Reading a minibinder's interface with a winged helix-turn-helix regulator

The surface this binder covers runs along the first helix of a winged helix-turn-helix transcriptional regulator from Bacillota, continues over the following loop and strand, and takes in a patch of a later helix. The binder has 86 residues, forming two helices joined by a loop. None of these binders has been made or tested, so all structures and outcomes are computed.

Target sequence: MQCKVINSLYHTINSIKLRQKEPKILQGITTLNQSDIEFIDVLNLNPHQNATALAKLLNISRGAVSQSLGRLEKLGIIERVPVKGNLKEKIIQLTDLGKEIKKEKDLQHQQANQQMCSFLRGLKTNQLEAIMMFLDKVHTLDISRFDCLEHHCAIEEKGEQHA

Starting binder: SEIERLEAILEAINDAIDQLQDILDEIDGIEKRIKAAYKNGTDGSTKAEHKAFVDFYKKEYDHYDNQKESLKERRSEVREELRRLQ

In silico complex, binder last:
């Protein structure tokens, strides 16, 4: 059982790392990378911002903002709208397609969150406490040492330097 | 323009295919380490537990490989439309 738990932790970490690299395909549009999704989230929460303000909100250079906005504009996800009374300044906003993408992403997150909440709600208090004890212990470990399955539960080996 | 839009879509597809290939290569590496650790007896897995972990990564591989193949089909469609407009 102990080796199964440790191996399951290793596989969970690997699955999360792979998920972070996965391209996002939303609303029938070909692909969006993680930075594109971040732009959509920021624009949804902070409407009526110019490129300079978005660079501050995202904590990236203005050049990186300009490159991402150019791509998203060509994909039809964002648009640039002139500010009334100032034809040189433009605000960035989501198009109808961009809003549909945001809604689909939010629905996917909501569905995943509801599945996890339903699972946890079915557990007893002592089961939840045991899970929290394990997670607390994992948080204090140098987890980089578990990137390889060569680590094993040695029960009876004493004096082994590499066991 | 429509050409510029299709070129942006094509670039996004190519980037996603590269990302998926990196994921597939990483899964291959993980499977090799799992099999080596089991064969050497260093991971403490039963035969059934080892099979379950290998099967898990085979399913993960198929998932990402299917996404990559779907994107290759979309890439061909976009390339054909670009040729038609040019």
């Amino acid at each position: 059982m102990q080796c199964k738990v440790i191996n399951s932790l290793y596989h969970t970490i690997n699955s999360i790392k792979l998920r972070q690299k996965e391209p996002k395909i939303l609303q029938g549009i070909t692909t969006l990378n993680q930075s594109d999704i971040e732009f959509i989230d920021v624009l949804n929460l902070n409407p009526h911002q110019n490129a300079t303000a978005l660079a501050k909100l995202l904590n990236i250079s203005r050049g990186a903002v300009s490159q991402s906005l150019g791509r998203l504009e060509k994909l039809g996800i964002i648009e640039r709208v002139p500010v009334k009374g100032n034809l040189k300044e433009k605000i960035i906003q989501l198009t109808d397609l961009g809003k549909e993408i945001k809604k689909e992403k939010d629905l996917q997150h909501q569905q995943a969150n509801q599945q996890m909440c339903s699972f946890l709600r079915g557990l007893k208090t002592n089961q939840l406490e045991a899970i929290m004890m394990f997670l607390d212990k994992v948080h204090t470990l140098d987890i980089s040492r578990f990137d390889c399955l060569e680590h094993h539960c040695a029960i009876e080996e004493k004096g082994e330097q590499h066991a | 323009s429509e050409i510029e839009r299709l070129e942006a879509i094509l670039e996004a597809i190519n980037d996603a295919i590269d990302q998926l290939q990196d994921i597939l290569d990483e899964i291959d590496g993980i499977e090799k380490r799992i099999k080596a650790a089991y064969k050497n007896g260093t991971d403490g897995s039963t035969k059934a537990e080892h099979k379950a972990f290998v099967d898990f990564y085979k399913k993960e591989y198929d998932h990402y490989d299917n996404q990559k193949e779907s994107l290759k089909e979309r890439r061909s469609e976009v390339r054909e439309e670009l040729r038609r407009l040019q």

Each mutant is built on the incumbent, the best design so far, and compared with it. Residues belong to the binder unless labelled as the target's.

Is A37→R + T42→S + F53→H worth pursuing for binding? A37 has no steady partner, loop residue T42 brushes the target's tail, and F53, on the second helix, rests against target N7, S8 and H11.

Result: No, it is predicted to bind worse, and it cannot be placed reliably. Trading a well-seated phenyl ring for a smaller, polar one may be the cost, but the swaps are not separated.

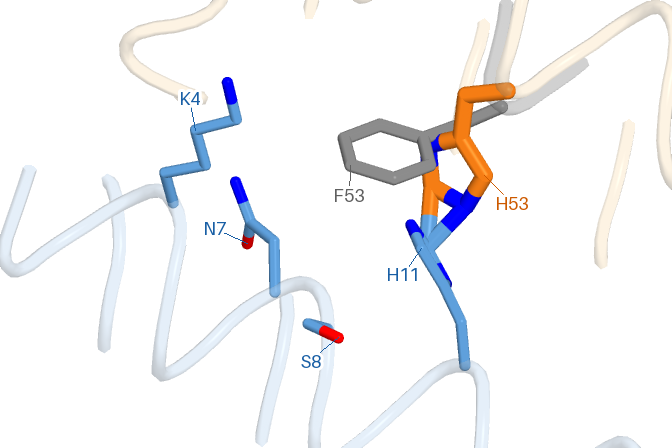
F53→H near target N7, S8 and H11, with the old side chain gray, the new one orange and target residues blue. The close-ups each come from a single predicted structure, whose polar contacts are dashed; the description keeps to bonds found in a majority of the models.

What verdict would you give R5→A + I23→Y + L71→Y? On the first helix, R5 grazes target K74 and I23 meets target L18 and K21. On the second, L71 lies against target I25 and T31.

Result: Strongly unfavourable; predicted binding falls a long way, with no trustworthy binding position. Two bulky tyrosines may crowd sites that held smaller aliphatic side chains.

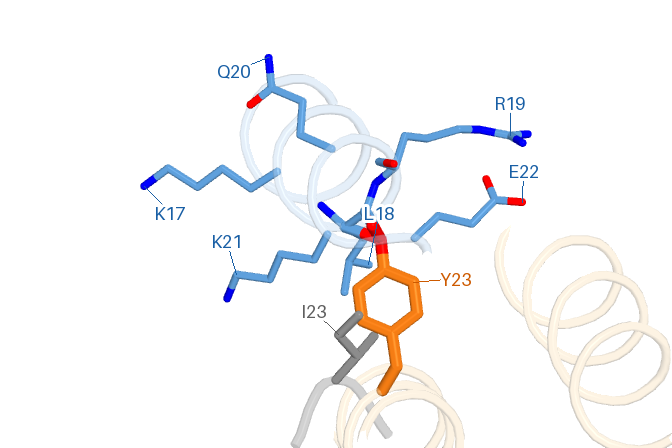
I23→Y near target L18, K21 and E22.

How would I9→V + D43→L + E49→R change engagement with the target? I9 skims target T30 and L75, D43 makes a backbone hydrogen bond with target N7, and E49 lies against target K4.

Result: Modelled engagement weakens, and the placement is uncertain. Arginine beside the target's lysine could be repelled, although any of the swaps might contribute.

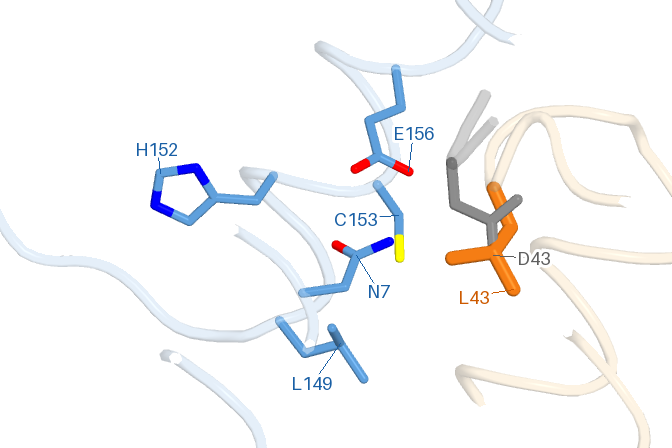
D43→L near target N7, L149 and H152.

Is I13→T + I23→L + Y57→H worth pursuing? I13 just reaches target T31, I23 sits against target L18 and K21, and Y57 hydrogen-bonds to target H11 and N14.

Result: No, it is expected to bind far worse, again without a reliable placement. The shorter histidine may fail to reach tyrosine's partners, but that is only an inference. The starting design remains the incumbent.

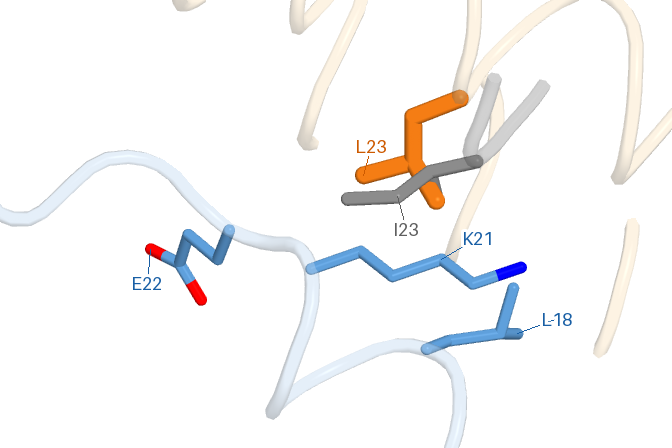
I23→L near target L18, K21 and E22.

What is your verdict on S45→L? This loop serine makes only glancing contact with target N7.

Result: Favourable; predicted binding goes up, and this mutant becomes the incumbent. L45 settles against target C3 and N7, while H63 gains a hydrogen bond to target E22. The larger, nonpolar side chain probably covers surface that serine left open.

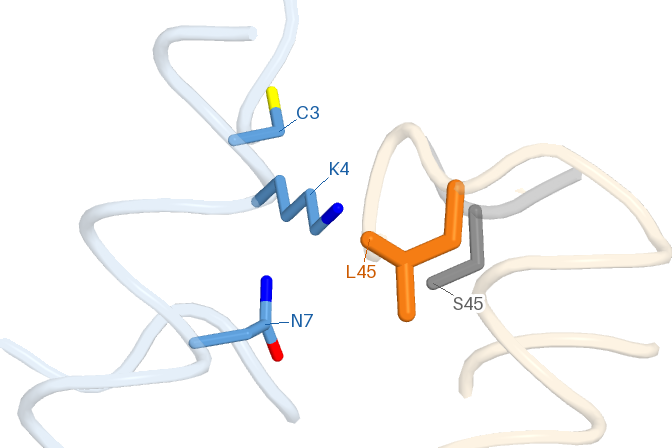
S45→L near target C3, K4 and N7.

How would A16→G + E49→D + R74→E alter engagement? A16 sits against target P23 and T31, E49 against target K4, and R74, late in the second helix, brushes target I29.

Result: Computed engagement strengthens, and all three swaps are carried forward. D49 forms a salt bridge with target K4, E74 hydrogen-bonds to the backbone of target G28, and Q67 gains contact with target I25. These gains plausibly outweigh G16's fainter contact and the loss of the hydrogen bonds from A12 to target T31 and H63 to target E22. No swap can claim the credit alone.

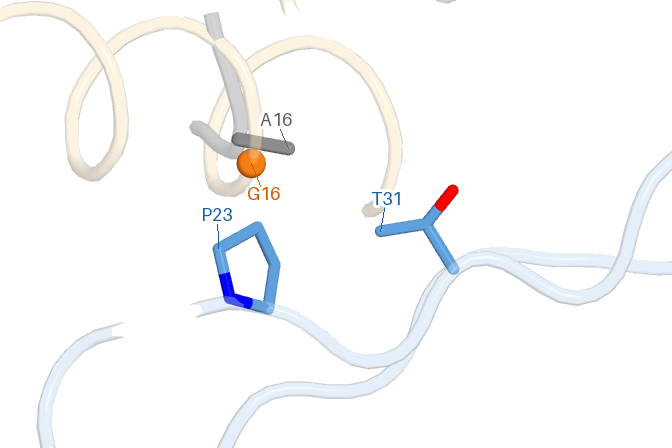
A16→G near target P23 and T31.

Is Q19→D worth pursuing for binding? Q19, on the first helix, lightly touches target K21 and P23.

Result: Not for binding, which is predicted to stay about level, so Q19 stays. D19 skims the same residues and target N33. It forms no salt bridge with the lysine, which may be why the added charge earns nothing.

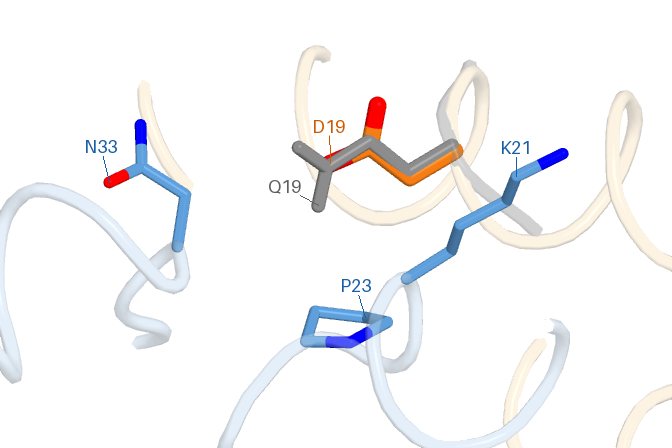
Q19→D near target K21, P23 and N33.

What verdict does I13→M deserve? I13 sits at the fringe of the interface, just reaching target T31.

Result: Neutral; modelled binding is essentially flat, and the incumbent stands. M13 is equally peripheral, which likely explains the tolerance. Elsewhere, E74 picks up contact with target Q27.

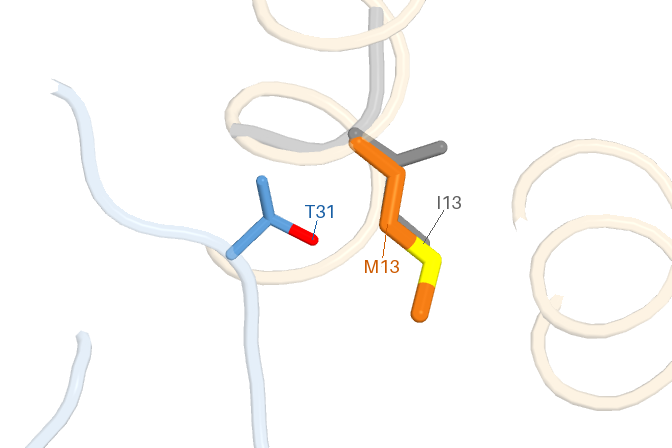
I13→M near target T31.

How would E26→I + L45→M + F53→Y affect engagement? E26 touches target L18 and forms a salt bridge with target K21. L45 covers target C3 and N7, and F53 covers target N7, S8 and H11.

Result: Predicted engagement weakens. I26 touches the same partners but cannot pair charges, and M45 lets go of target C3. Y53 gains a hydrogen bond to the backbone of target S8, yet D49, F56 and L71 lose packing against target K4, S15 and T31, respectively. The new bond apparently cannot repay these losses.

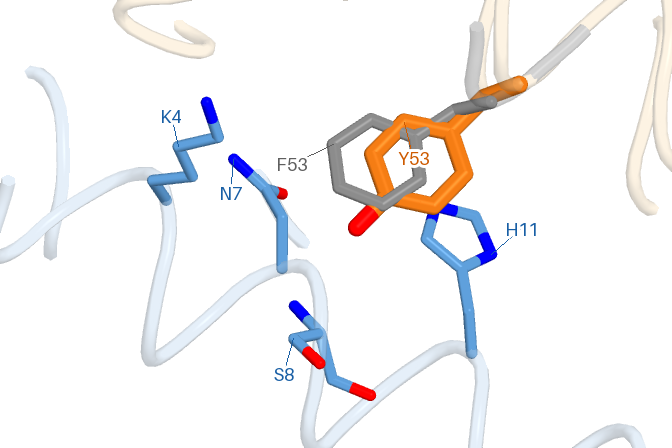
F53→Y near target N7, S8 and H11.

Is I9→V + A37→M + E74→Y worth pursuing? I9 now leans on target L75, A37 has no steady partner, and E74 bonds to the backbone of target G28.

Result: Not for binding; the prediction is about the same, so the swaps are dropped. V9 shifts to target T30, and M37 finds no partner. Y74 lies against target G28 and bonds to the backbone of target I29, while H63 regains its bond to target E22. This looks like an exchange of comparable contacts.

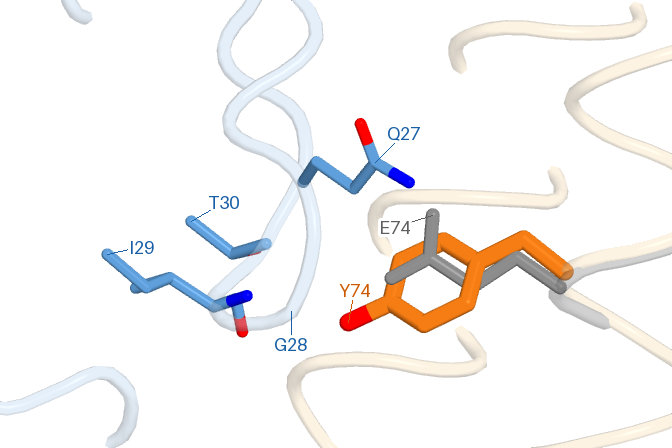
E74→Y near target G28 and I29.

What verdict would you give R5→E + A12→L + F56→R? R5 grazes target K74, A12 skims target T30 and T31, and F56 rests on target S15.

Result: Unfavourable; expected binding goes down. E5 stays marginal, L12 reaches target R71 and L75, and R56 moves to target H11. H63 bonds to target E22, but A8 loses target L75, and both Q67 and L71 lose target I25. The bulkier leucine may wedge this end of the binder away.

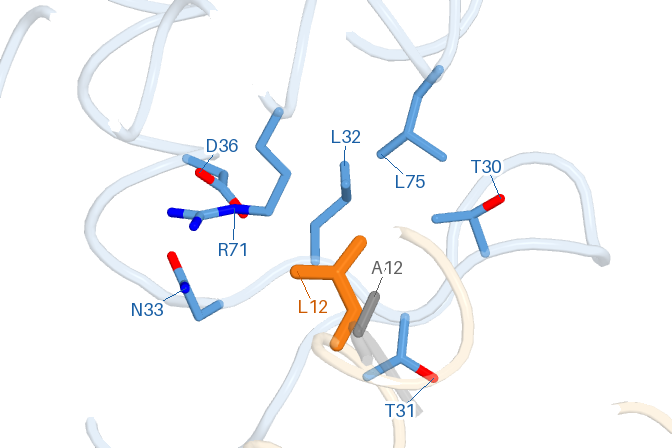
A12→L near target T31, R71 and L75.

How would A37→V + H63→L + Q67→E change engagement? A37 makes no lasting contact, H63 brushes target E22, and Q67 hydrogen-bonds to that glutamate while touching target I25.

Result: Engagement weakens in the model. V37 reaches target E150, and A12 and I13 gain backbone hydrogen bonds with target T31. However, L63 only skims target R19, Y64 loses target L18, and E67 puts a negative charge beside target E22. Replacing a hydrogen bond with repulsion is a likely cause.

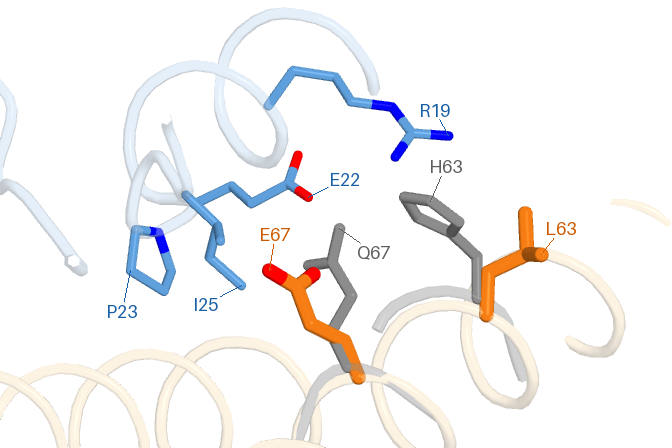
Q67→E and H63→L near target R19, E22 and I25.

Is F53→M worth pursuing? The phenyl ring spans target N7, S8 and H11.

Result: No, it is predicted to bind worse. M53 keeps target N7 and H11 but loses S8. This lone swap suggests that the site favors phenylalanine's broad, flat shape over a flexible nonpolar chain.

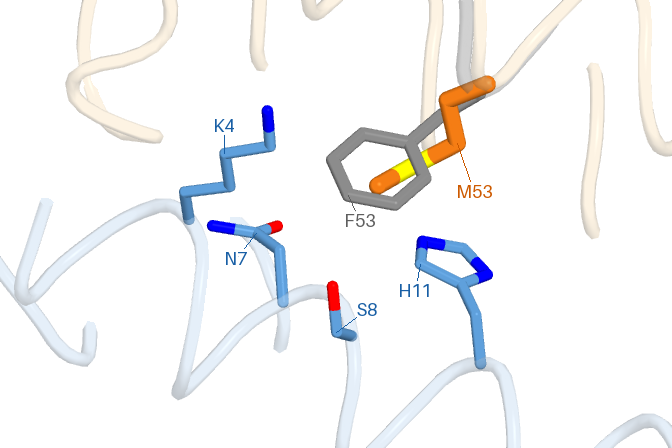
F53→M near target N7, S8 and H11.

What is your verdict on I9→S + I23→L + Y57→R? I9 contacts target L75, I23 meets target L18 and K21, and Y57 lies against target H11 while bonding to it and to target N14.

Result: Unfavourable; computed binding drops. S9 makes only faint contacts, and L23 keeps its partners and adds target E22. R57 bonds to target H11 but gives up N14, and Y64 loses target L18. Both mutants that replace Y57 also carry L23, so the blame cannot be divided.

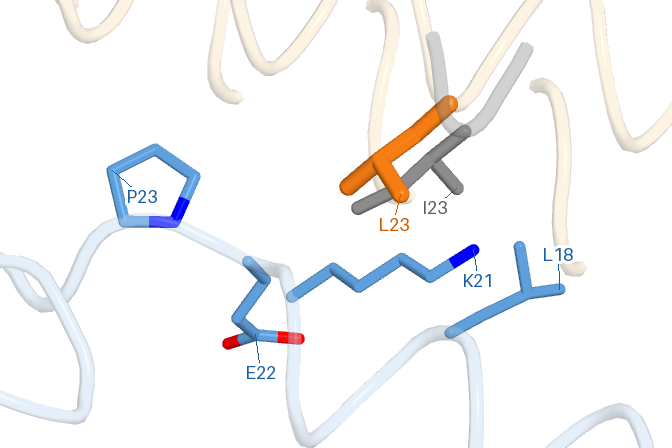
I23→L near target L18, K21 and E22.

How would I13→M + F56→S + E60→Q change engagement? I13 grazes target T31, while on the second helix F56 rests on target S15 and E60 just reaches it.

Result: Predicted engagement strengthens, and the mutant becomes the incumbent. M13 stays peripheral and S56 has no steady contact, but Q60 hydrogen-bonds to target S15. Q19 gains contact with target P23, Y57 closes against target N14, and H63 bonds to target E22. Since I13→M alone is neutral, the other swaps probably matter more, perhaps by clearing room for an amide to meet the serine's hydroxyl.

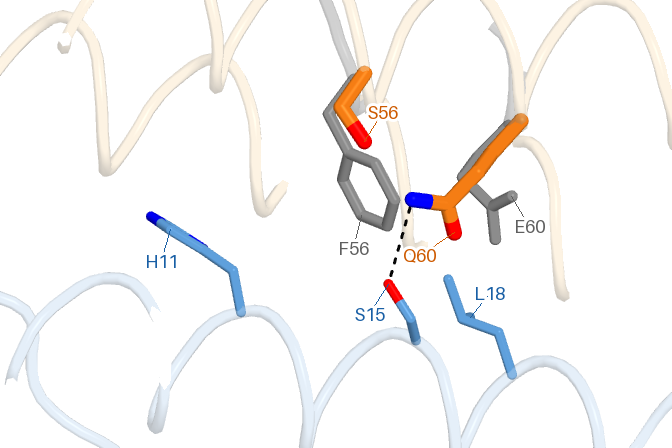
E60→Q and F56→S near target H11, S15 and L18.

This mutant is the overall best, with a confidently modelled interface and predicted binding far better than the start. It carries I13→M + A16→G + S45→L + E49→D + F56→S + E60→Q + R74→E.

Final binder: SEIERLEAILEAMNDGIDQLQDILDEIDGIEKRIKAAYKNGTDGLTKADHKAFVDSYKKQYDHYDNQKESLKEERSEVREELRRLQ

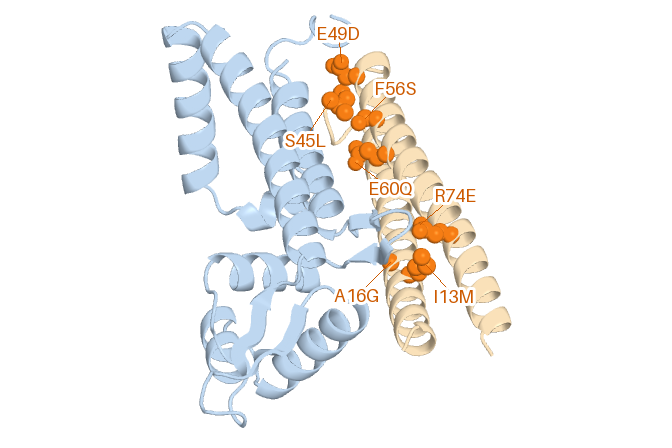
The final complex, with the target pale blue, the binder pale orange and side chains that differ from the start as orange spheres.

The predictions favor a binder that follows the target's first helix with closely fitted side chains. The clearest preferences, each from a lone swap, are for leucine over serine at 45, against target N7, and phenylalanine over methionine at 53, across target N7, S8 and H11. The best design also keeps Y57 bonded to target H11 and N14, surrounds target L18 with I23, I27 and Y64, and sets L71 against target I25.

On the evidence of combined swaps, the predictions favor acids at 49 and 26 facing target K4 and K21, and hydrogen-bonding partners without a negative charge, Q60 for target S15 and H63 and Q67 for target E22. Positions 13 and 19 tolerate the changes tried, and 74 can reach the target's backbone with glutamate or tyrosine. The choices to avoid, though none is isolated, are like charges beside target K4 or E22, extra bulk at 12, 23 or 71, and replacing Y57.